# A helical minibinder against a DjlA N-terminal domain protein

The target was a co-chaperone DjlA N-terminal domain-containing protein from Candidatus Sumerlaeota, possibly a single domain of it, and the binder had 64 residues.

Target sequence: MDNTTRKLVKLLQFTPDQIYHLFCLALCLTWADGAVSQKEGETLTRLGFGLGLSPEDIQALTENAESAIRETSLADVIAFSLASLKKSLTPEQMSGAKEILRFVAKSDREVPPNEKALLELIEELWKD

Starting binder sequence: SMREVIEELIEELEEDEDATPEEVSDQAEYILQLIIQEYGFKGEEFVEDVERLLRIVRRARARQ

The two are predicted to dock like this:
Amino acid sequence: MDNTTRKLVKLLQFTPDQIYHLFCLALCLTWADGAVSQKEGETLTRLGFGLGLSPEDIQALTENAESAIRETSLADVIAFSLASLKKSLTPEQMSGAKEILRFVAKSDREVPPNEKALLELIEELWKD
Amino acid sequence: SMREVIEELIEELEEDEDATPEEVSDQAEYILQLIIQEYGFKGEEFVEDVERLLRIVRRARARQ
């Protein structure tokens, strides 16, 4: 993630709850390939650093998101995180969140059709 | 069946030319939850239905 994007994301001042739900969505996007690869884990780590998080915080967020998926389901986590973010993001934060999710989706060599479809729908639903 | 319910909901949303973009988006979010619960996050049916929802939402915005 380039330096200009990282500074812009930091200025958006996401709350801890917003950061948690962004990590949940990011993890779900990578999970959709049937497994989270080492490369996808590195992408989540870079996202956390771009948001100003420590390595310990990144690990805790990732573990909490994984637990939420296992305790409920991928569908429940996606739905809850989308609803929570739609309610809480300002228009500027929403634009930043879309860029963050695009960054995560593009970390794969190819974007699977399911990830592409979901991301495009999320971007459309978050207009307004 | 839930798959039949999902299909009916998509068709009704697609045919509702009077719904505002906001109403269409809210219903699309609901249908997306049903799709994920029924199909998971995989397969042709997930992609096809999500792409249908995307086209429906875009068309509703274009009508304004």

The site lay mainly on two helical stretches of the target, L74 to K86 and P113 to L125. Its nonpolar center included A79, L118, L121 and L125, bordered by the charges of D76, K86, E120 and E124. The binder covered it with helices 2 and 3, while the loop between them hydrogen-bonded to target N114.

All structures and effects described here were computed, and none was measured experimentally. Each mutant was made from the working design, the best up to that point, and compared with it.

## The end of helix 2 and the loop

Q37E was predicted to be harmless, without being helpful. Binder Q37, in helix 2, had only grazed target A75 and D76. Glutamate put a negative charge beside D76, but this peripheral position apparently tolerated the repulsion. Like every neutral mutation, it was not retained.

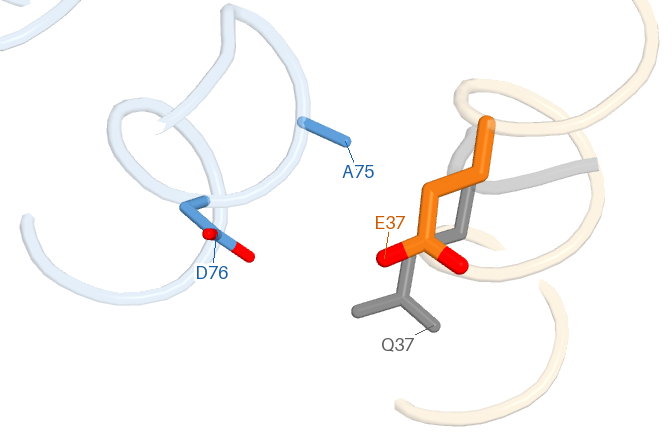
Q37E beside target A75 and D76, with the old side chain gray, the new one orange and target residues blue. In every panel, a dashed line is a polar contact in that particular model; a bond that most other predictions lack is treated as absent in the text.

K42S left predicted affinity essentially unchanged. The loop lysine had brushed target A32, and serine brushed N114 instead. Binder F41 also took over the contact with target I78 from binder I36, so the packing seemed merely redistributed.

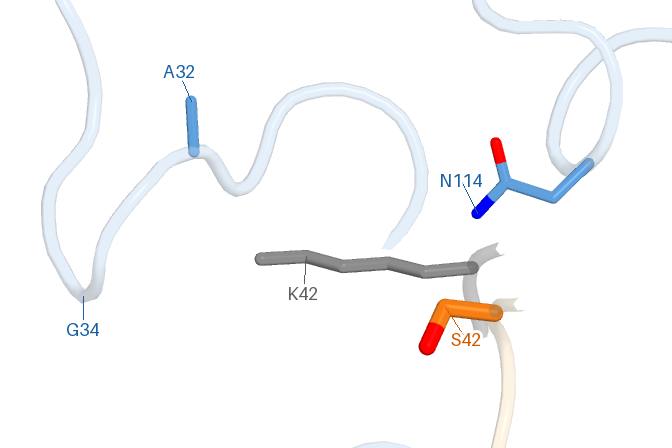
K42S with target A32, G34 and N114.

## The helical face

The mutant combining A28N, L32A, Q37E and R58M underperformed severely in silico. It could not be placed reliably on the target, so its contacts were unknown. Binder L32 had rested against target L118 and L121, A28 had lain near L125, and R58 had paired with E124. Removing central nonpolar bulk was a plausible cause, although the mutations could not be judged separately.

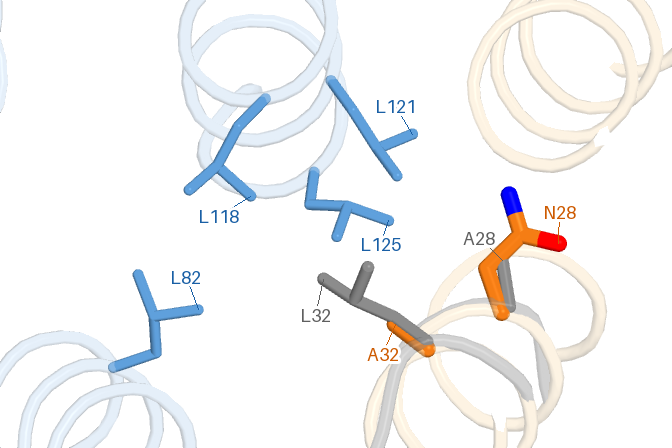
L32A and A28N, laid onto the earlier design's pose, with target L82, L118, L121 and L125.

Together, L32V, K42M, L54F and R58Q were computed to be strongly unfavorable, again with no dependable binding geometry. Binder L54 had lain across target E120, L121 and E124. This mutant and the previous one both shortened binder L32 and removed the charge of R58, which cast suspicion on those changes without isolating either.

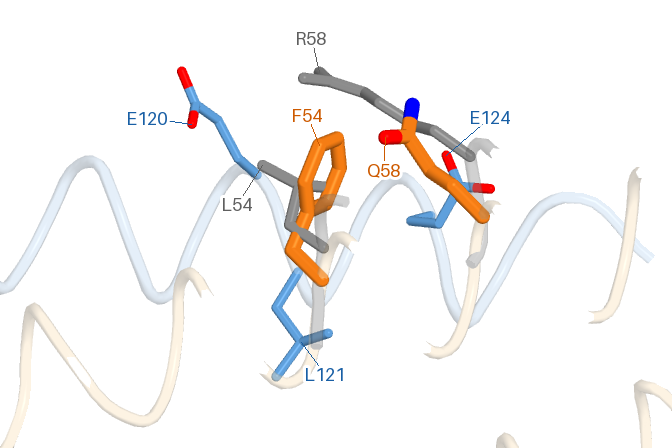
L54F and R58Q with target E120, L121 and E124.

E22A was computed to be neutral. Binder E22, in helix 2, had scarcely reached target D128, and alanine made no lasting contact. There was probably little to lose at this edge.

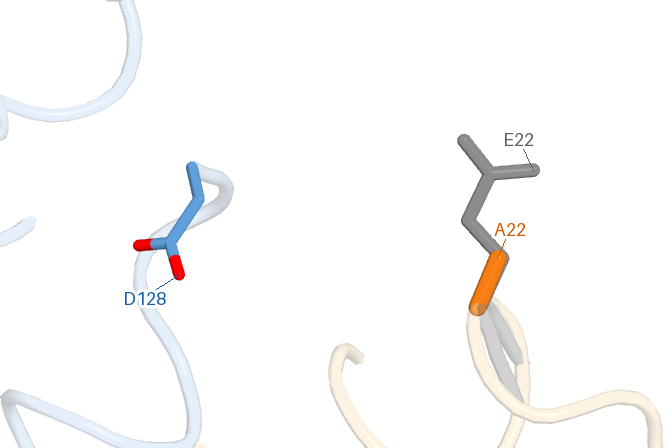
E22A near target D128.

With Q33K, predicted affinity increased. Binder Q33, in helix 2, had packed against target A79. Lysine kept that contact and added a salt bridge to target D76. Its charged tip suited the acidic neighbor and its long hydrocarbon stem suited the alanine, so either could have contributed. This mutant became the working design.

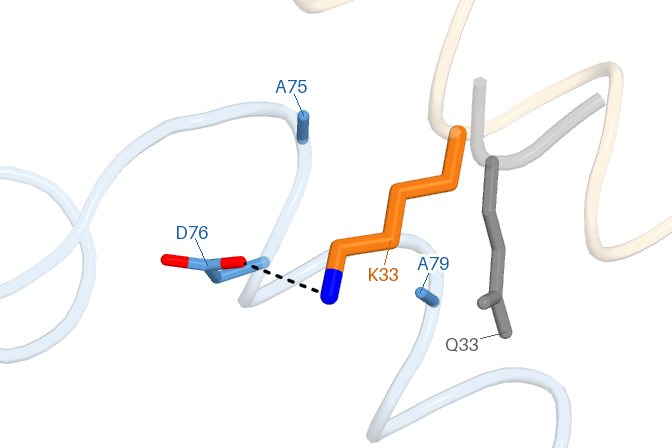
Q33K with target A75, D76 and A79.

L54Y performed on a par with the working design in silico. From helix 3, tyrosine covered target E120, L121 and E124 as leucine had, while binder R58 lost its salt bridge to E124. The surface seemed to accept a ring without rewarding it.

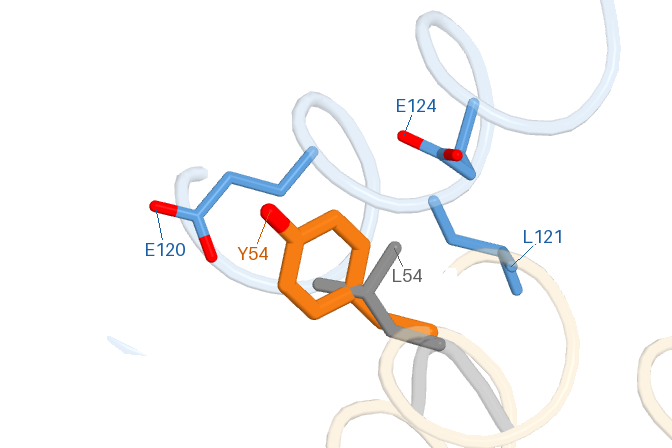
L54Y with target E120, L121 and E124.

A28V was predicted to make little difference. Valine extended a glancing contact with target L125 into packing against L121 and L125, but binder D26 lost its salt bridge to target K86. The two effects may have offset each other.

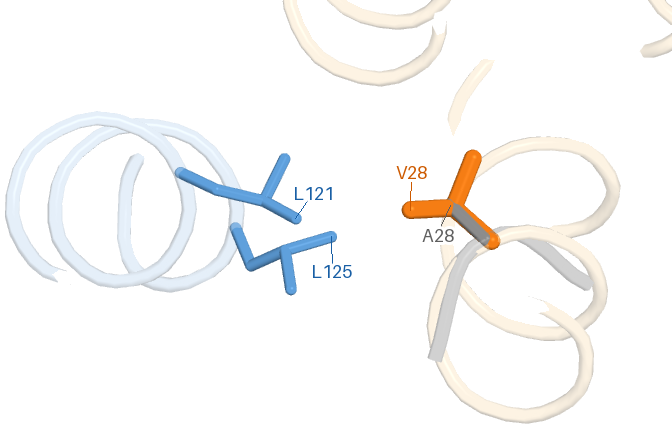
A28V with target L121 and L125.

## Both helices and the connecting loop

When E29K, F46Q, V50L and R58Q were combined, predicted affinity decreased sharply, and no trustworthy complex emerged. Binder E29 had paired with target K86, so lysine there may have been repelled. In helix 3, binder F46 had leaned on target N114, and V50 had fitted against A117 and L121. Disturbing these contacts, or the pairing of binder R58 with target E124, could also have been responsible.

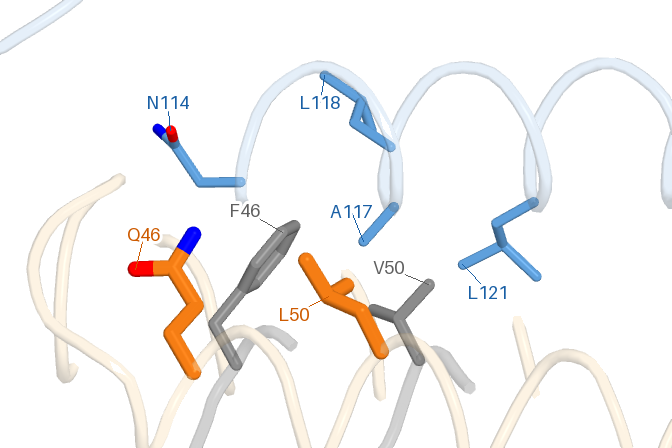
V50L and F46Q with target N114, A117, L118 and L121.

The combination of K33L, K42Q, E51F and L54M was predicted to be very harmful. It removed the lysine that paired with target D76 and put a large ring at binder position 51, previously only just within reach of target A117. Because the mutant's placement was uncertain, contacts could not explain the loss.

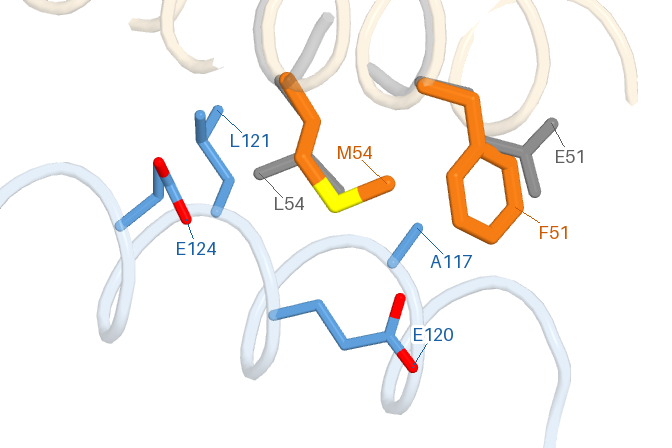
L54M and E51F with target A117, E120, L121 and E124.

A mutant carrying E29N, F41Y, K42E and V50M roughly matched the working design in silico. Binder positions 26 and 29 lost their salt bridges to target K86, while N29 packed against target A79 and hydrogen-bonded to its backbone. Binder Y41 kept the backbone hydrogen bond to target N114, E42 lay close to N114, and M50 still covered A117 and L121. New packing of binder K33 on target A75, and of F46 on L118, may have helped compensate. None of these mutations was kept.

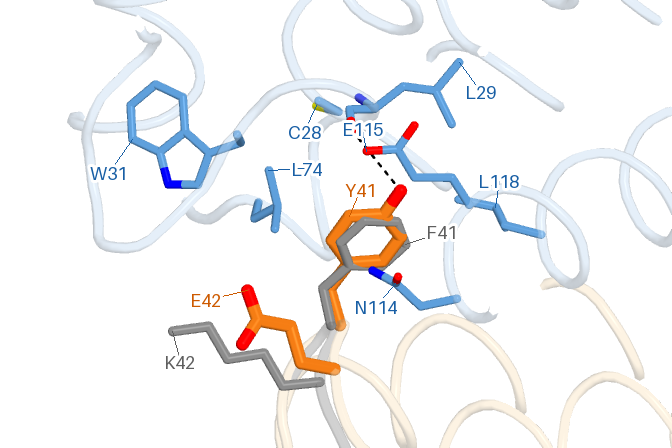
F41Y and K42E with target L29, L74, N114, E115 and L118.

K33I was computed to be neutral. Isoleucine gave up the salt bridge to target D76 but stayed against A79. The charge pair was therefore dispensable, and the advantage over the original glutamine may have lain partly in the hydrocarbon surface that lysine and isoleucine both offered. The working design kept K33.

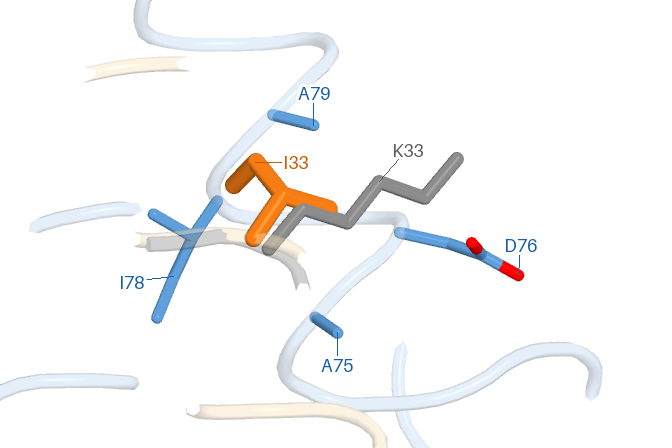
K33I with target A75, D76, I78 and A79.

## The surface around target N114 and L118

F46N caused a large decrease in predicted affinity. Binder F46 had packed against target N114, whereas the smaller, polar asparagine only skimmed N114 and L118. The loop's backbone hydrogen bonding to N114 moved from binder F41 to K42 and G43. Binder V50 replaced L32 against target L118, and D26 lost its pairing with target K86. These widespread shifts suggested that the ring had helped seat the loop and both helices. Its removal may also have hurt the earlier mutant containing F46Q.

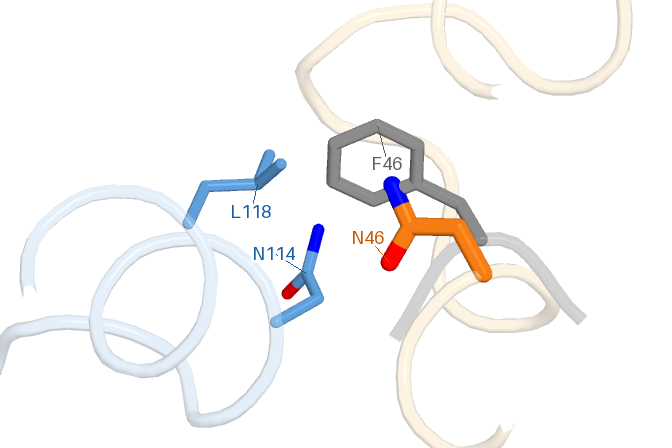
F46N with target N114 and L118.

The F41M mutant outperformed the working design in silico. The loop phenylalanine had contacted target L29, N114, E115 and L118. Methionine settled against L74 and L118 and preserved the backbone hydrogen bond to N114. A flexible nonpolar chain probably fitted between these leucines more easily than a rigid ring. F41M joined Q33K in the working design.

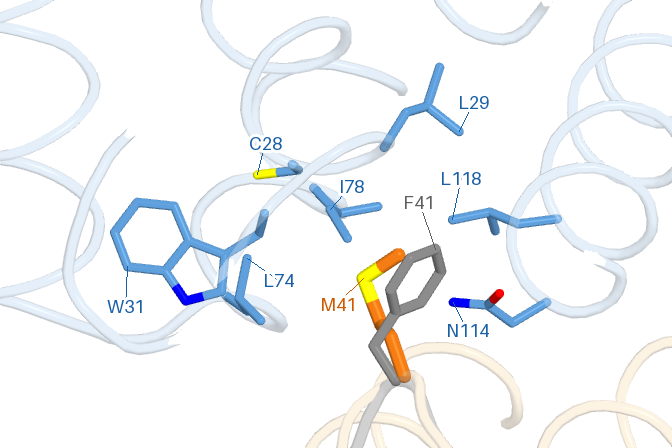
F41M with target L29, L74, I78, N114 and L118.

## Along the target's C-terminal helix

E51A was predicted to be harmless but brought no gain. A marginal contact with target A117 disappeared, as did the hydrogen bond from binder R61 to the backbone of target K127. Neither appeared essential.

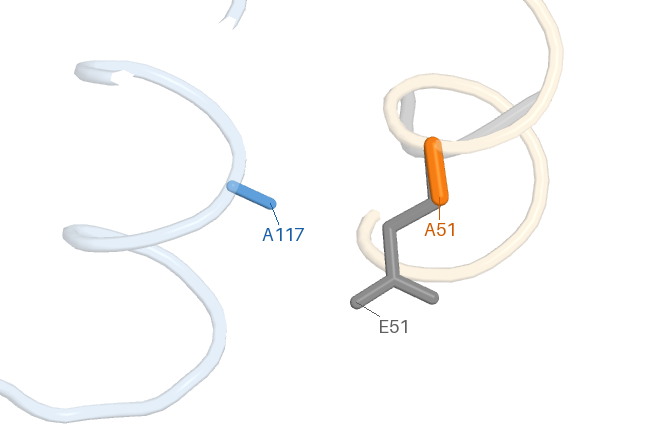
E51A near target A117.

S25I, E29I, K42S and R58K were jointly computed to be favorable. Binder S25 had hardly reached target L125, whereas I25 lay against both K86 and L125. Binder I29 traded the salt bridge to K86 for packing on target A79 and L82 while still touching L125. Binder S42 lost a salt bridge that K42 had by then formed with target D33, and K58 touched target E124 without pairing with it. Binder M41 also gained contact with target I78.

The two isoleucines plausibly extended the nonpolar interface enough to outweigh the lost charge pairs, although no mutant tested them alone. All four mutations were carried forward.

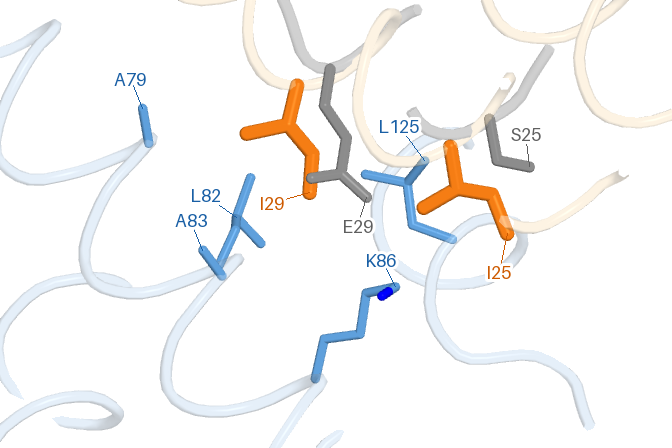
E29I and S25I with target A79, L82, A83, K86 and L125.

After L54A, predicted affinity stayed about level. Alanine still touched target L121 but no longer reached E120 or E124. Binder V57 gained contact with target L125, while binder E51 approached the like charge of E120 and R61 lost its salt bridge to E124. As with tyrosine, size at this position seemed to matter little, and leucine remained.

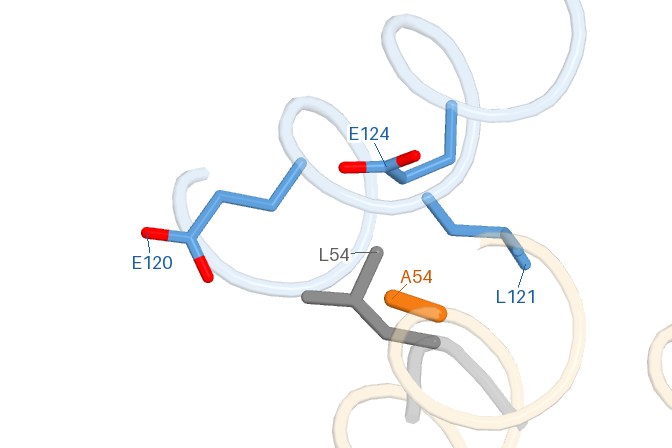
L54A with target E120, L121 and E124.

## The interface as a whole

The best design carried S25I, E29I, Q33K, F41M, K42S and R58K. It far outperformed the starting binder in silico, and its interface was predicted with confidence.

Final binder sequence: SMREVIEELIEELEEDEDATPEEVIDQAIYILKLIIQEYGMSGEEFVEDVERLLRIVKRARARQ

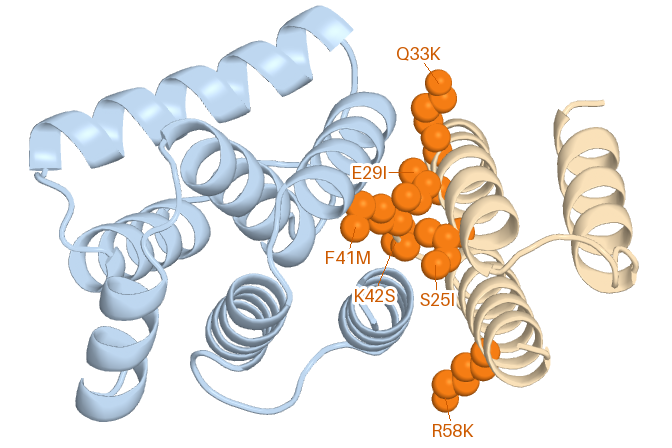
The final complex, with the target pale blue, the binder pale orange and side chains that differ from the start as orange spheres.

The predictions favored a broad nonpolar face on binder helix 2, with I25, I29, L32 and I36 covering target A75, I78, A79, L82, L118, L121 and L125. At binder position 33, lysine or isoleucine served against target A79. In the loop, methionine was preferred to phenylalanine at position 41, with its backbone hydrogen-bonded to target N114. Helix 3 contributed the F46 ring beside N114 and aliphatic residues such as V50 over target A117 and L121. Complementary charges lined the rim, where binder E22 and D26 met target K86 and binder R61 met E124, although individual salt bridges were often expendable.

Binder positions 22, 28, 37, 42, 51 and 54 tolerated the single mutations tried. The clearest change to avoid was a small polar residue in place of F46. Shortening L32 and putting a positive charge opposite target K86 were also suspect, but the predictions disfavored them only in combination with other mutations.